How does a protein get a grip on a surface where greasy and charged groups sit side by side? Our target, a SPOR domain-containing protein from unclassified Flavobacteriaceae, offers aromatic and aliphatic side chains along a helix and a neighboring strand, bordered by loops, glutamates and a lysine. A binder has to cover the oily parts without stranding polar groups away from water. We follow a ranked series of nanobody variants at this site. Every structure here, and every gain, loss or tie, is computed rather than measured.

The target sequence: MMYFKSFCLGILLMFANALHAQDSALIVKTPQNLDDVLERKLSLDKKRLAKNQYTIQIFSGNYEAAKVYLDSFSRAFPSRYAKLSFETPNYKIRVGKFATRLEGIQTLDTLRVKFLEAFLLKP

The starting nanobody: QVQLVESGGGLVQAGGSLRLSCAASGRTSRLQSMGWFRRAPGKEREFVATILFVFDPTFYTDSVKGRFTISRDHAKNTVSLQMNSLRPEDTAVYYCAATKSMNPAGRAGEYDYWGQGTRVTVSA

Co-folded model of the target and the binder:
Amino acid sequence: MMYFKSFCLGILLMFANALHAQDSALIVKTPQNLDDVLERKLSLDKKRLAKNQYTIQIFSGNYEAAKVYLDSFSRAFPSRYAKLSFETPNYKIRVGKFATRLEGIQTLDTLRVKFLEAFLLKP
Amino acid sequence: QVQLVESGGGLVQAGGSLRLSCAASGRTSRLQSMGWFRRAPGKEREFVATILFVFDPTFYTDSVKGRFTISRDHAKNTVSLQMNSLRPEDTAVYYCAATKSMNPAGRAGEYDYWGQGTRVTVSA
């Protein structure tokens, strides 16, 4: 992935003709590239932040059990986020989204009353 | 250490009913499921039914669906198997089994603790 801000700063030393009004192609290109680099970096940081959210895994196993646990969890906790995912060879049930580990710990402690082996993870 | 004690076996005529019970004692707080297996003479143990302790979902082998019902008494740490419409092929020693695994277990090797078994004989 290109890191656009650092690239633009290094180009200034190559502008031997930066004050040539008619040879200003390198200078003109630098500002446009800098705006693109900044926008792409902000998008990448947003993706990394979303990718790093914590969740709680409450089950890993076969599909029939996962389906039953997901249905039962959703009836018991209708307002909590829950997702069924397949990670070979197991189906996983993950619940909740938390920006930090600390935000998830109270929910984890509550869920461990029923799901003894539940744990926080950053998928 | 978990101890499992079965009761309720006996002799019954085809079409009849029996209720098996399994009491768990000892360090039961980490158990995640209990179930029943059976062994007919000359055969290997086969899965019959299991109940998972989180929300009490149940699973059955195909040959007993609609006839057998597994249930749990949370206060007494007991699991029961209500067996209706019994057939001669249901004749077996029935074993209670328990595990710390949350998966519905169809394989005996996935169970950590076993009872001694209770004999069920279904006469023609």

Numbering runs sequentially along each chain, not by an antibody scheme. In the binder's CDR2 loop, Leu52 and Val54 lean on target Tyr69, and Val54 also reaches Lys114 and Phe115. Binder Phe55 nestles among target Ser72, Phe73, Ala76, Lys114 and Phe115, while binder Pro57 and Phe59 cover target Val68. In CDR3, Met102 lies against the target's own Phe59 and Tyr69, and Asn103 hydrogen-bonds to the backbone of target Asn62. Each candidate is made from, and compared with, the best design so far, which we call the parent.

We begin with glutamine in place of Lys100 and tyrosine in place of Met102, both in CDR3. Predicted affinity falls. In the parent, Lys100 only grazes target Glu117, but Met102 meets target Phe59 and Tyr69, and its backbone hydrogen-bonds to the latter. A rigid ring may fit there less easily than a flexible chain, though the candidate has no reliable structure to check.

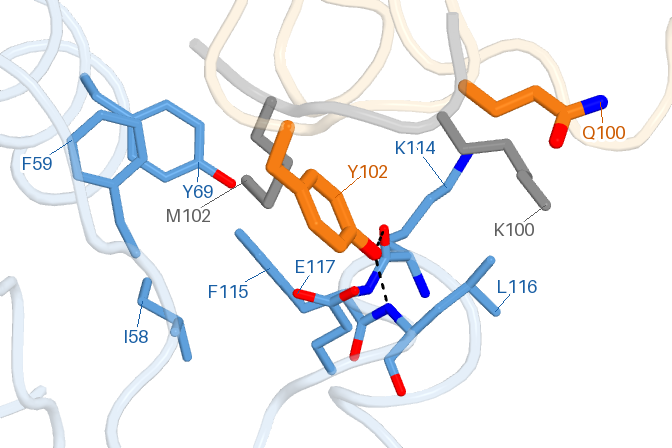
Tyrosine in place of Met102 and glutamine in place of Lys100, with old side chains gray, new ones orange, and target residues including Phe59, Tyr69 and Glu117 blue. Here and below, any dashes link polar atoms that lie close in one sampled model; the description keeps to bonds found in a majority of the models.

Next, glutamine in place of Arg30, in CDR1, comes with lysine in place of binder Phe59. The calculation disfavors the pair and leaves its placement uncertain. Arg30 has only a glancing contact with target Glu117, so the likelier cost is trading the ring on target Val68 for a charged chain.

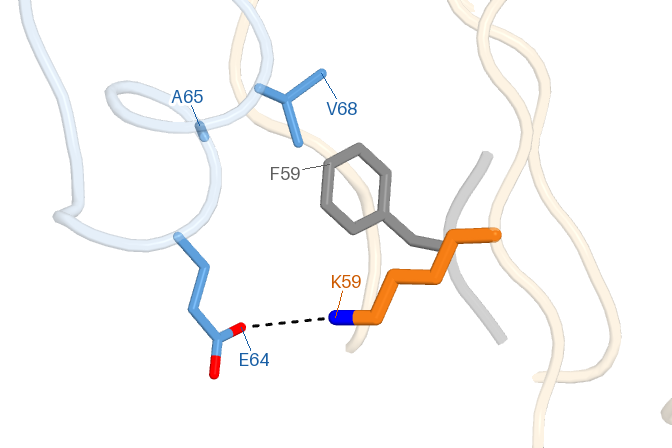
Lysine in place of binder Phe59, near target Glu64, Ala65 and Val68.

With serine in place of Arg30, leucine in place of Gln32 and arginine in place of Asn103, predicted affinity falls. The two CDR1 residues are peripheral, whereas Asn103 sits against target Phe59 and Gly61 and bonds to Asn62. Arginine may be too long to reproduce that bond, but no dependable structure shows it.

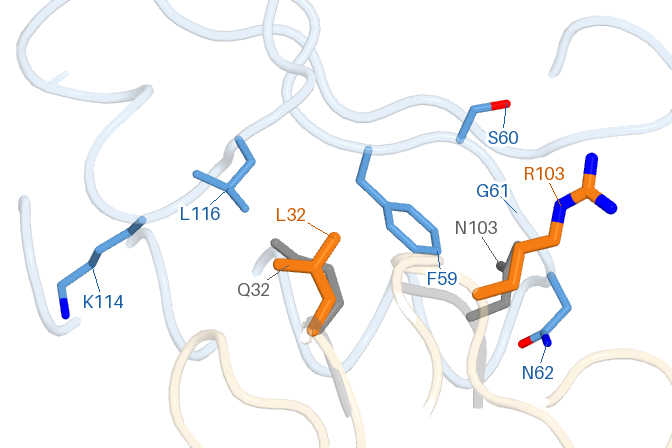
Arginine in place of Asn103 and leucine in place of Gln32, overlaid on the parent's pose near target Phe59, Asn62 and Leu116.

Now take tryptophan in place of Ser29, in CDR1, and valine in place of Pro104, in CDR3. Predicted affinity rises, and this becomes the parent. The tryptophan just brushes target Leu116, as serine does. Where proline hardly reaches target Asn62, valine rests on the helix at Glu64 and Ala65, and binder Asn103 moves from target Phe59 toward Asn62. Covering more helix plausibly helps, although the two mutations are not separated.

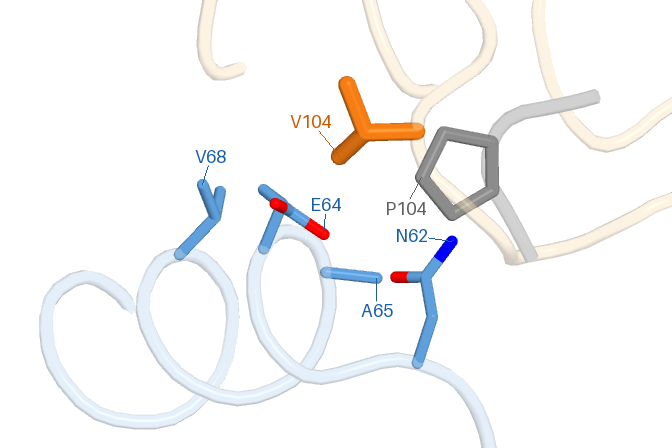
Valine in place of Pro104, beside target Asn62, Glu64, Ala65 and Val68.

Our next candidate carries leucine in place of Gln32, tyrosine in place of Met102 and glutamate in place of Asn103. It is strongly disfavored by the calculation and cannot be placed with confidence. The parent's Met102 touches target Phe59, Tyr69 and Phe115, and tyrosine may crowd them. Glutamate, unlike asparagine, has no side-chain donor to offer the target backbone.

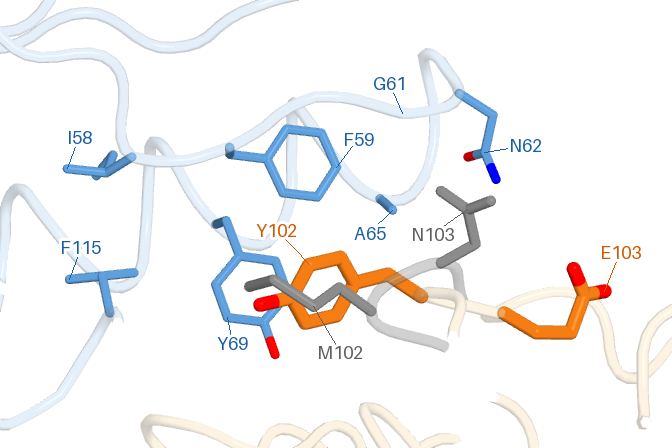
Tyrosine in place of Met102 and glutamate in place of Asn103, near target Phe59, Asn62, Tyr69 and Phe115.

What about proline in place of Trp29, with threonine in place of Val54? Predicted affinity falls. Threonine is shaped like valine, but would bring a hydroxyl into the largely nonpolar contact with target Tyr69, Lys114 and Phe115. The new geometry is unresolved, and proline could also distort CDR1.

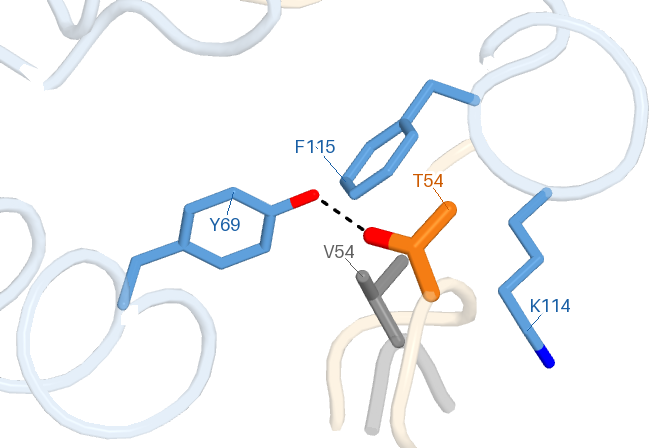
Threonine in place of Val54, among target Tyr69, Lys114 and Phe115.

Put phenylalanine in place of Gln32 and threonine in place of Asn103, and predicted affinity falls steeply. No trustworthy complex emerges. Branched threonine may miss asparagine's bond to target Asn62, and a ring may be awkward where glutamine only skims target Leu116.

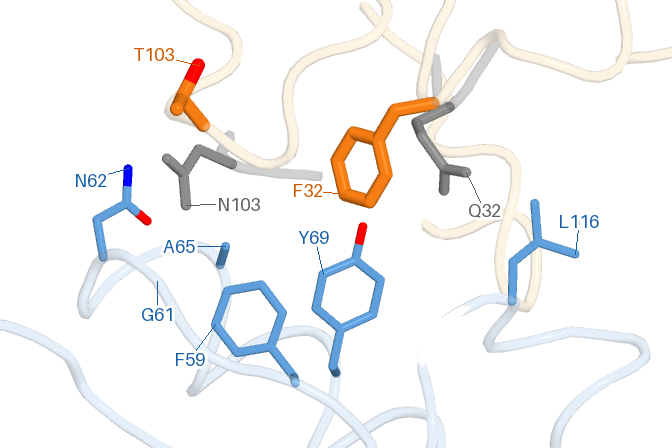
Threonine in place of Asn103 and phenylalanine in place of Gln32, overlaid on the parent's pose near target Gly61, Asn62 and Leu116.

Tryptophan in place of Leu52, together with tyrosine in place of Asn103, leaves predicted affinity about level, so the parent stays. Trp52 reaches beyond target Tyr69 to Phe59 and Ala65, while Tyr103 gives up the Asn62 bond to lie on target Phe59 and Ser60. The binder shifts, and its Gln32 bonds to the backbone of target Lys114, but CDR2 loses contacts at target Val68, Tyr69 and Ser72. Gains and losses appear to cancel.

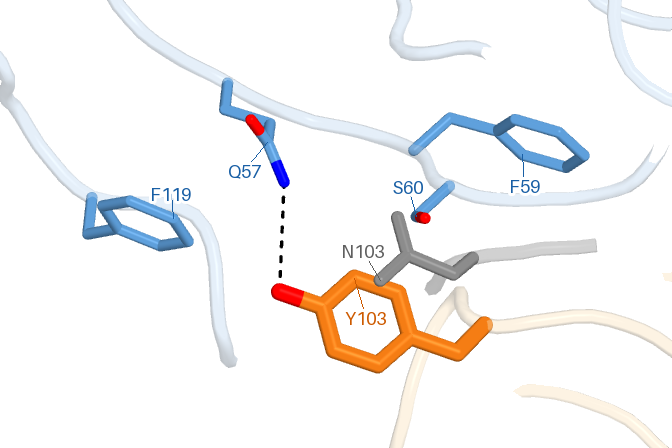
Tyrosine in place of Asn103, near target Phe59 and Ser60, with the parent overlaid on the new pose.

Staying in CDR2, we try arginine in place of Phe55 and leucine in place of binder Phe59. The calculation heavily disfavors this candidate, and its position is unclear. Phe55 normally sits against target Phe73 and Phe115, where burying a charge is probably costly. Leucine may also cover target Val68 less fully.

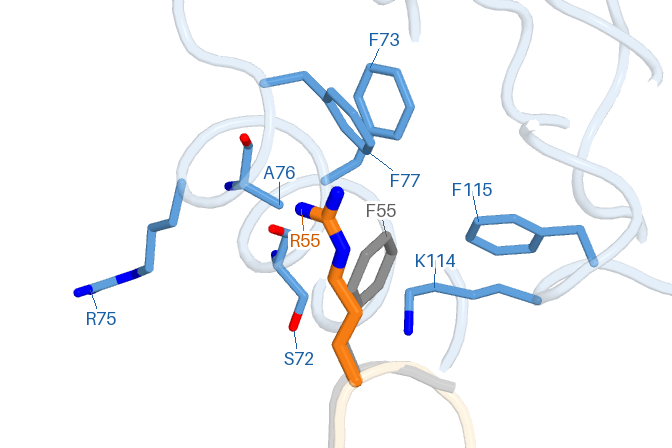
Arginine in place of Phe55, overlaid on the parent's pose among target Ser72, Phe73, Ala76 and Phe115.

Then come tyrosine in place of Val54, tyrosine in place of Pro57 and aspartate in place of Asn103. Predicted affinity falls sharply. Lacking a credible structure, we can only infer that rings overfill the spaces beside target Tyr69 and Val68, or that aspartate cannot mimic the amide at target Asn62.

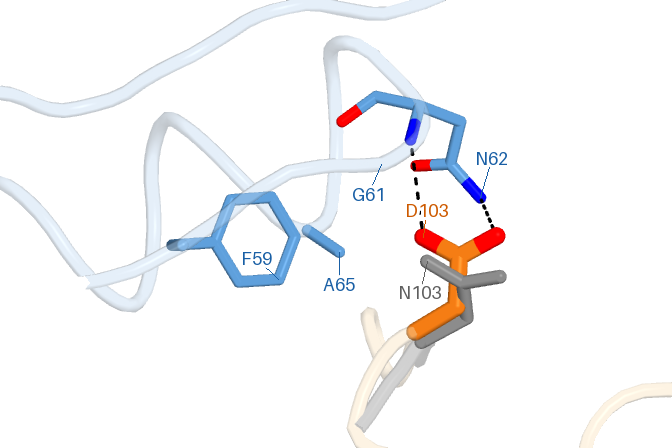
Aspartate in place of Asn103, near target Phe59, Gly61, Asn62 and Ala65.

Consider isoleucine in place of Leu52 and tyrosine in place of Val104. This pair is favored by the calculation and carried forward. Ile52 keeps the contact with target Tyr69. As the binder shifts, Tyr104 leaves the helix for target Phe59 and makes backbone-to-backbone hydrogen bonds with Ser60 and Asn62. That pairing may outweigh what is lost, including Met102's bond to target Tyr69 and binder Phe59's contact with target Val68.

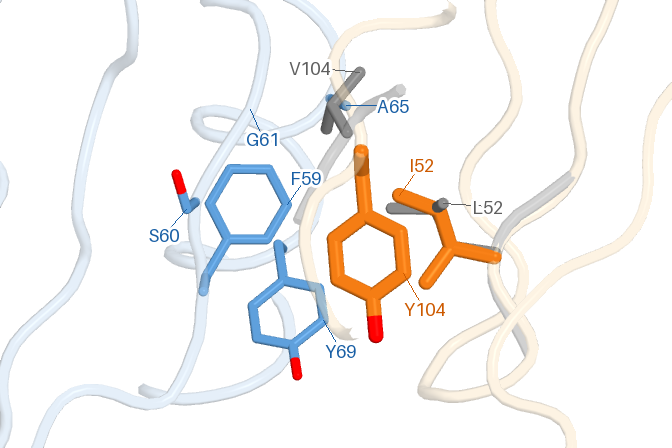
Tyrosine in place of Val104 and isoleucine in place of Leu52, near target Phe59, Ser60 and Tyr69, with the earlier binder overlaid on the new pose.

With serine in place of Trp29 and leucine in place of Ile52, predicted affinity falls. Position 29 still brushes target Leu116 and position 52 still meets Tyr69, so local contacts do not explain it. Elsewhere the picture is mixed: binder Phe55 lets go of target Lys114, for example, while binder Phe59 regains Val68.

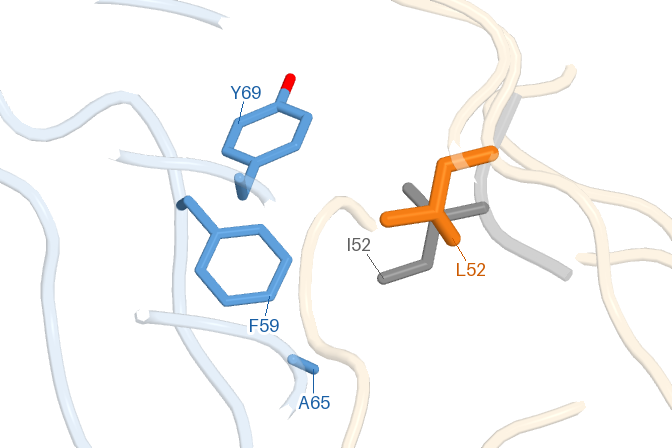
Leucine in place of Ile52, beside target Phe59, Ala65 and Tyr69.

Another candidate combines isoleucine in place of Val54, proline in place of Lys100 and valine in place of Tyr104. Predicted affinity falls a long way, with no settled binding geometry. The ring on target Phe59 is gone, isoleucine adds bulk beside target Tyr69 and Phe115, and proline may bend CDR3. Any of these could contribute.

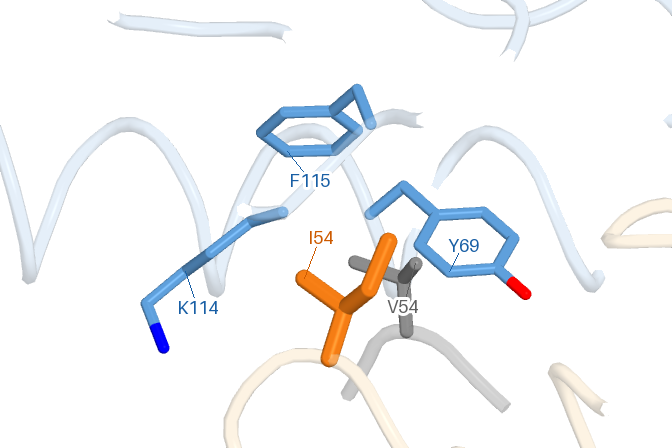
Isoleucine in place of Val54, among target Tyr69, Lys114 and Phe115.

Now valine in place of Tyr104 is paired with arginine in place of Gly106, also in CDR3. The calculation disfavors it. Glycine has no steady partner, whereas arginine forms a salt bridge with target Glu64. But valine returns to the helix, keeping a backbone bond to target Asn62 while losing Ser60 and Phe59, and in the shifted complex binder Phe55 leaves target Tyr69 and Phe73. The salt bridge apparently does not make up the difference.

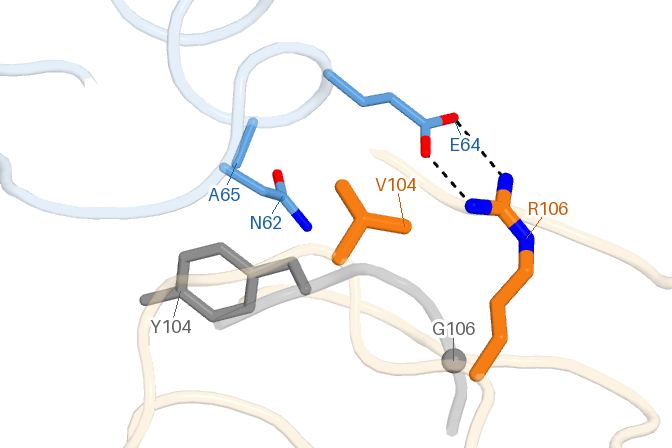
Valine in place of Tyr104 and arginine in place of Gly106, near target Asn62, Glu64 and Ala65, with the parent overlaid on the new pose.

Back in CDR1, we put proline in place of Trp29 and lysine in place of Arg30. Predicted affinity falls. Proline loses the light touch on target Leu116, while lysine settles against that residue more fully than arginine does. Binder Met102 loses target Gln57, but other contacts appear, so there is no clear explanation.

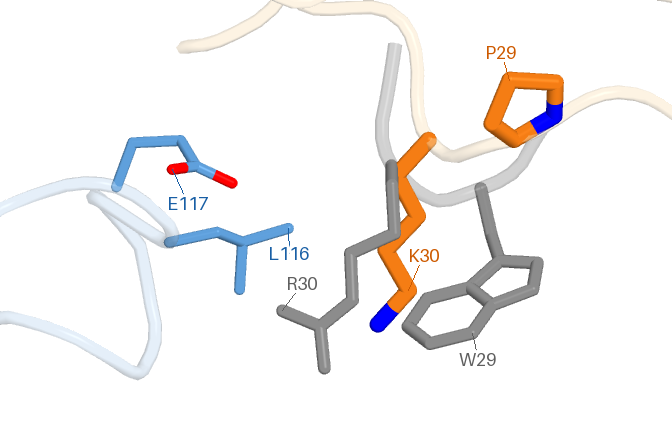
Lysine in place of Arg30 and proline in place of Trp29, near target Leu116 and Glu117.

Tyrosine in place of Arg30, with phenylalanine in place of Pro57, is strongly disfavored by the calculation. Arg30 only skirts target Leu116 and Glu117, but Pro57 sits directly on Val68. Its compact ring may both fit the helix and shape CDR2, though the candidate's structure is too uncertain to confirm this.

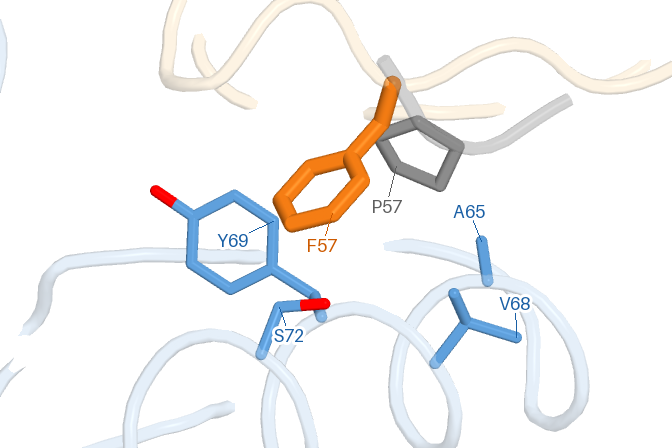
Phenylalanine in place of Pro57, near target Ala65, Val68, Tyr69 and Ser72.

Suppose we use alanine in place of Pro57 and isoleucine in place of Tyr104. Predicted affinity falls. Alanine scarcely reaches target Val68, and isoleucine keeps target Phe59 and the Ser60 bond but loses the bond to Asn62. Binder Arg30 gains a salt bridge with target Glu117, while binder Asp62 approaches the like-charged target Glu64. Looser packing and repulsion may both count.

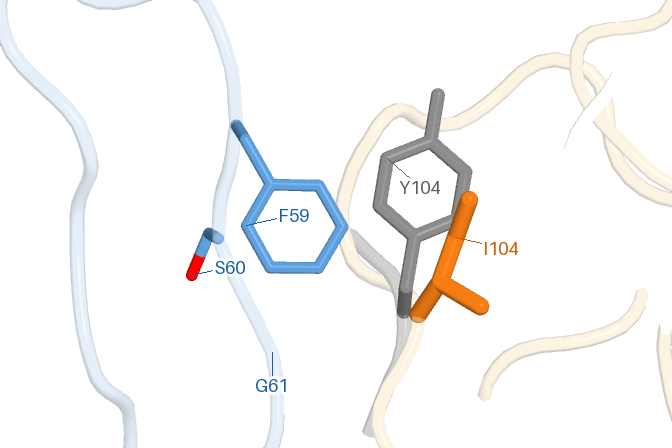
Isoleucine in place of Tyr104, beside target Phe59, Ser60 and Gly61.

Now combine serine in place of Trp29, leucine in place of Ile52 and arginine in place of Gly106. Predicted affinity rises, and all three are kept. Positions 29 and 52 retain their partners, Arg106 pairs with target Glu64, and the binder shifts so that Met102 recovers target Phe59 and Tyr69. The first two mutations are disfavored without the arginine, so here we can credit Arg106, probably through its salt bridge and the accompanying shift.

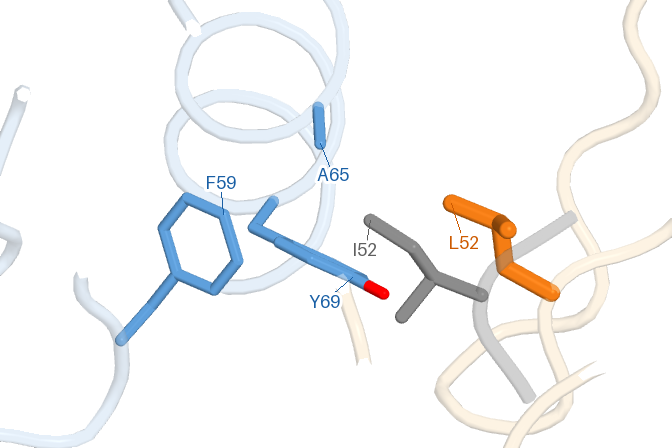
Leucine in place of Ile52, shown with target Phe59, Ala65 and Tyr69.

That candidate is the best of the series, with a confidently modelled interface and a predicted affinity far above that of the start. It differs from the start only by tyrosine in place of Pro104 and arginine in place of Gly106.

Its sequence: QVQLVESGGGLVQAGGSLRLSCAASGRTSRLQSMGWFRRAPGKEREFVATILFVFDPTFYTDSVKGRFTISRDHAKNTVSLQMNSLRPEDTAVYYCAATKSMNYARRAGEYDYWGQGTRVTVSA

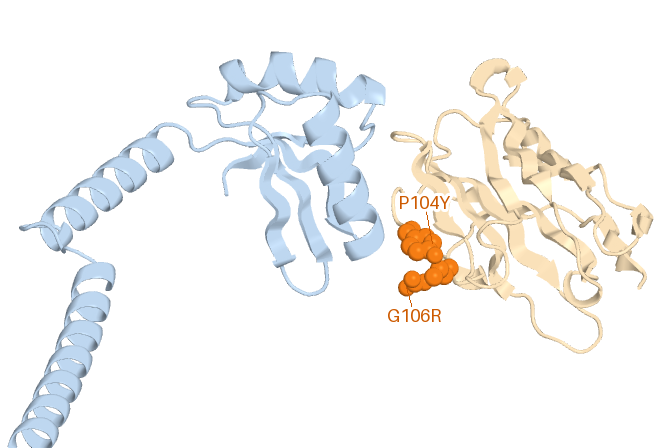
The whole final complex, with the target pale blue, the binder pale orange and side chains that differ from the start as orange spheres.

So what does this target want? The predictions favor a hydrophobic CDR2: leucine or isoleucine at 52 and valine at 54 against target Tyr69, phenylalanine at 55 against target Phe73 and Phe115, and proline at 57 and phenylalanine at 59 over target Val68. In CDR3, they favor flexible methionine at 102 among the target's rings, with asparagine at 103 and tyrosine at 104 bonding to target Asn62, the tyrosine through its backbone. Arginine at 106 answers target Glu64, and is favored in the candidate that keeps Tyr104.

CDR1 stays at the margin and gives no simple rule. Candidates that put charge, polarity or extra bulk at 54, 55, 57 or 59 are disfavored, as are those with tyrosine at 102 and most that replace Asn103, although those mutations always come in company. The calculations therefore favor preserving the hydrophobic center and adding backbone hydrogen bonds and a complementary charge at its rim.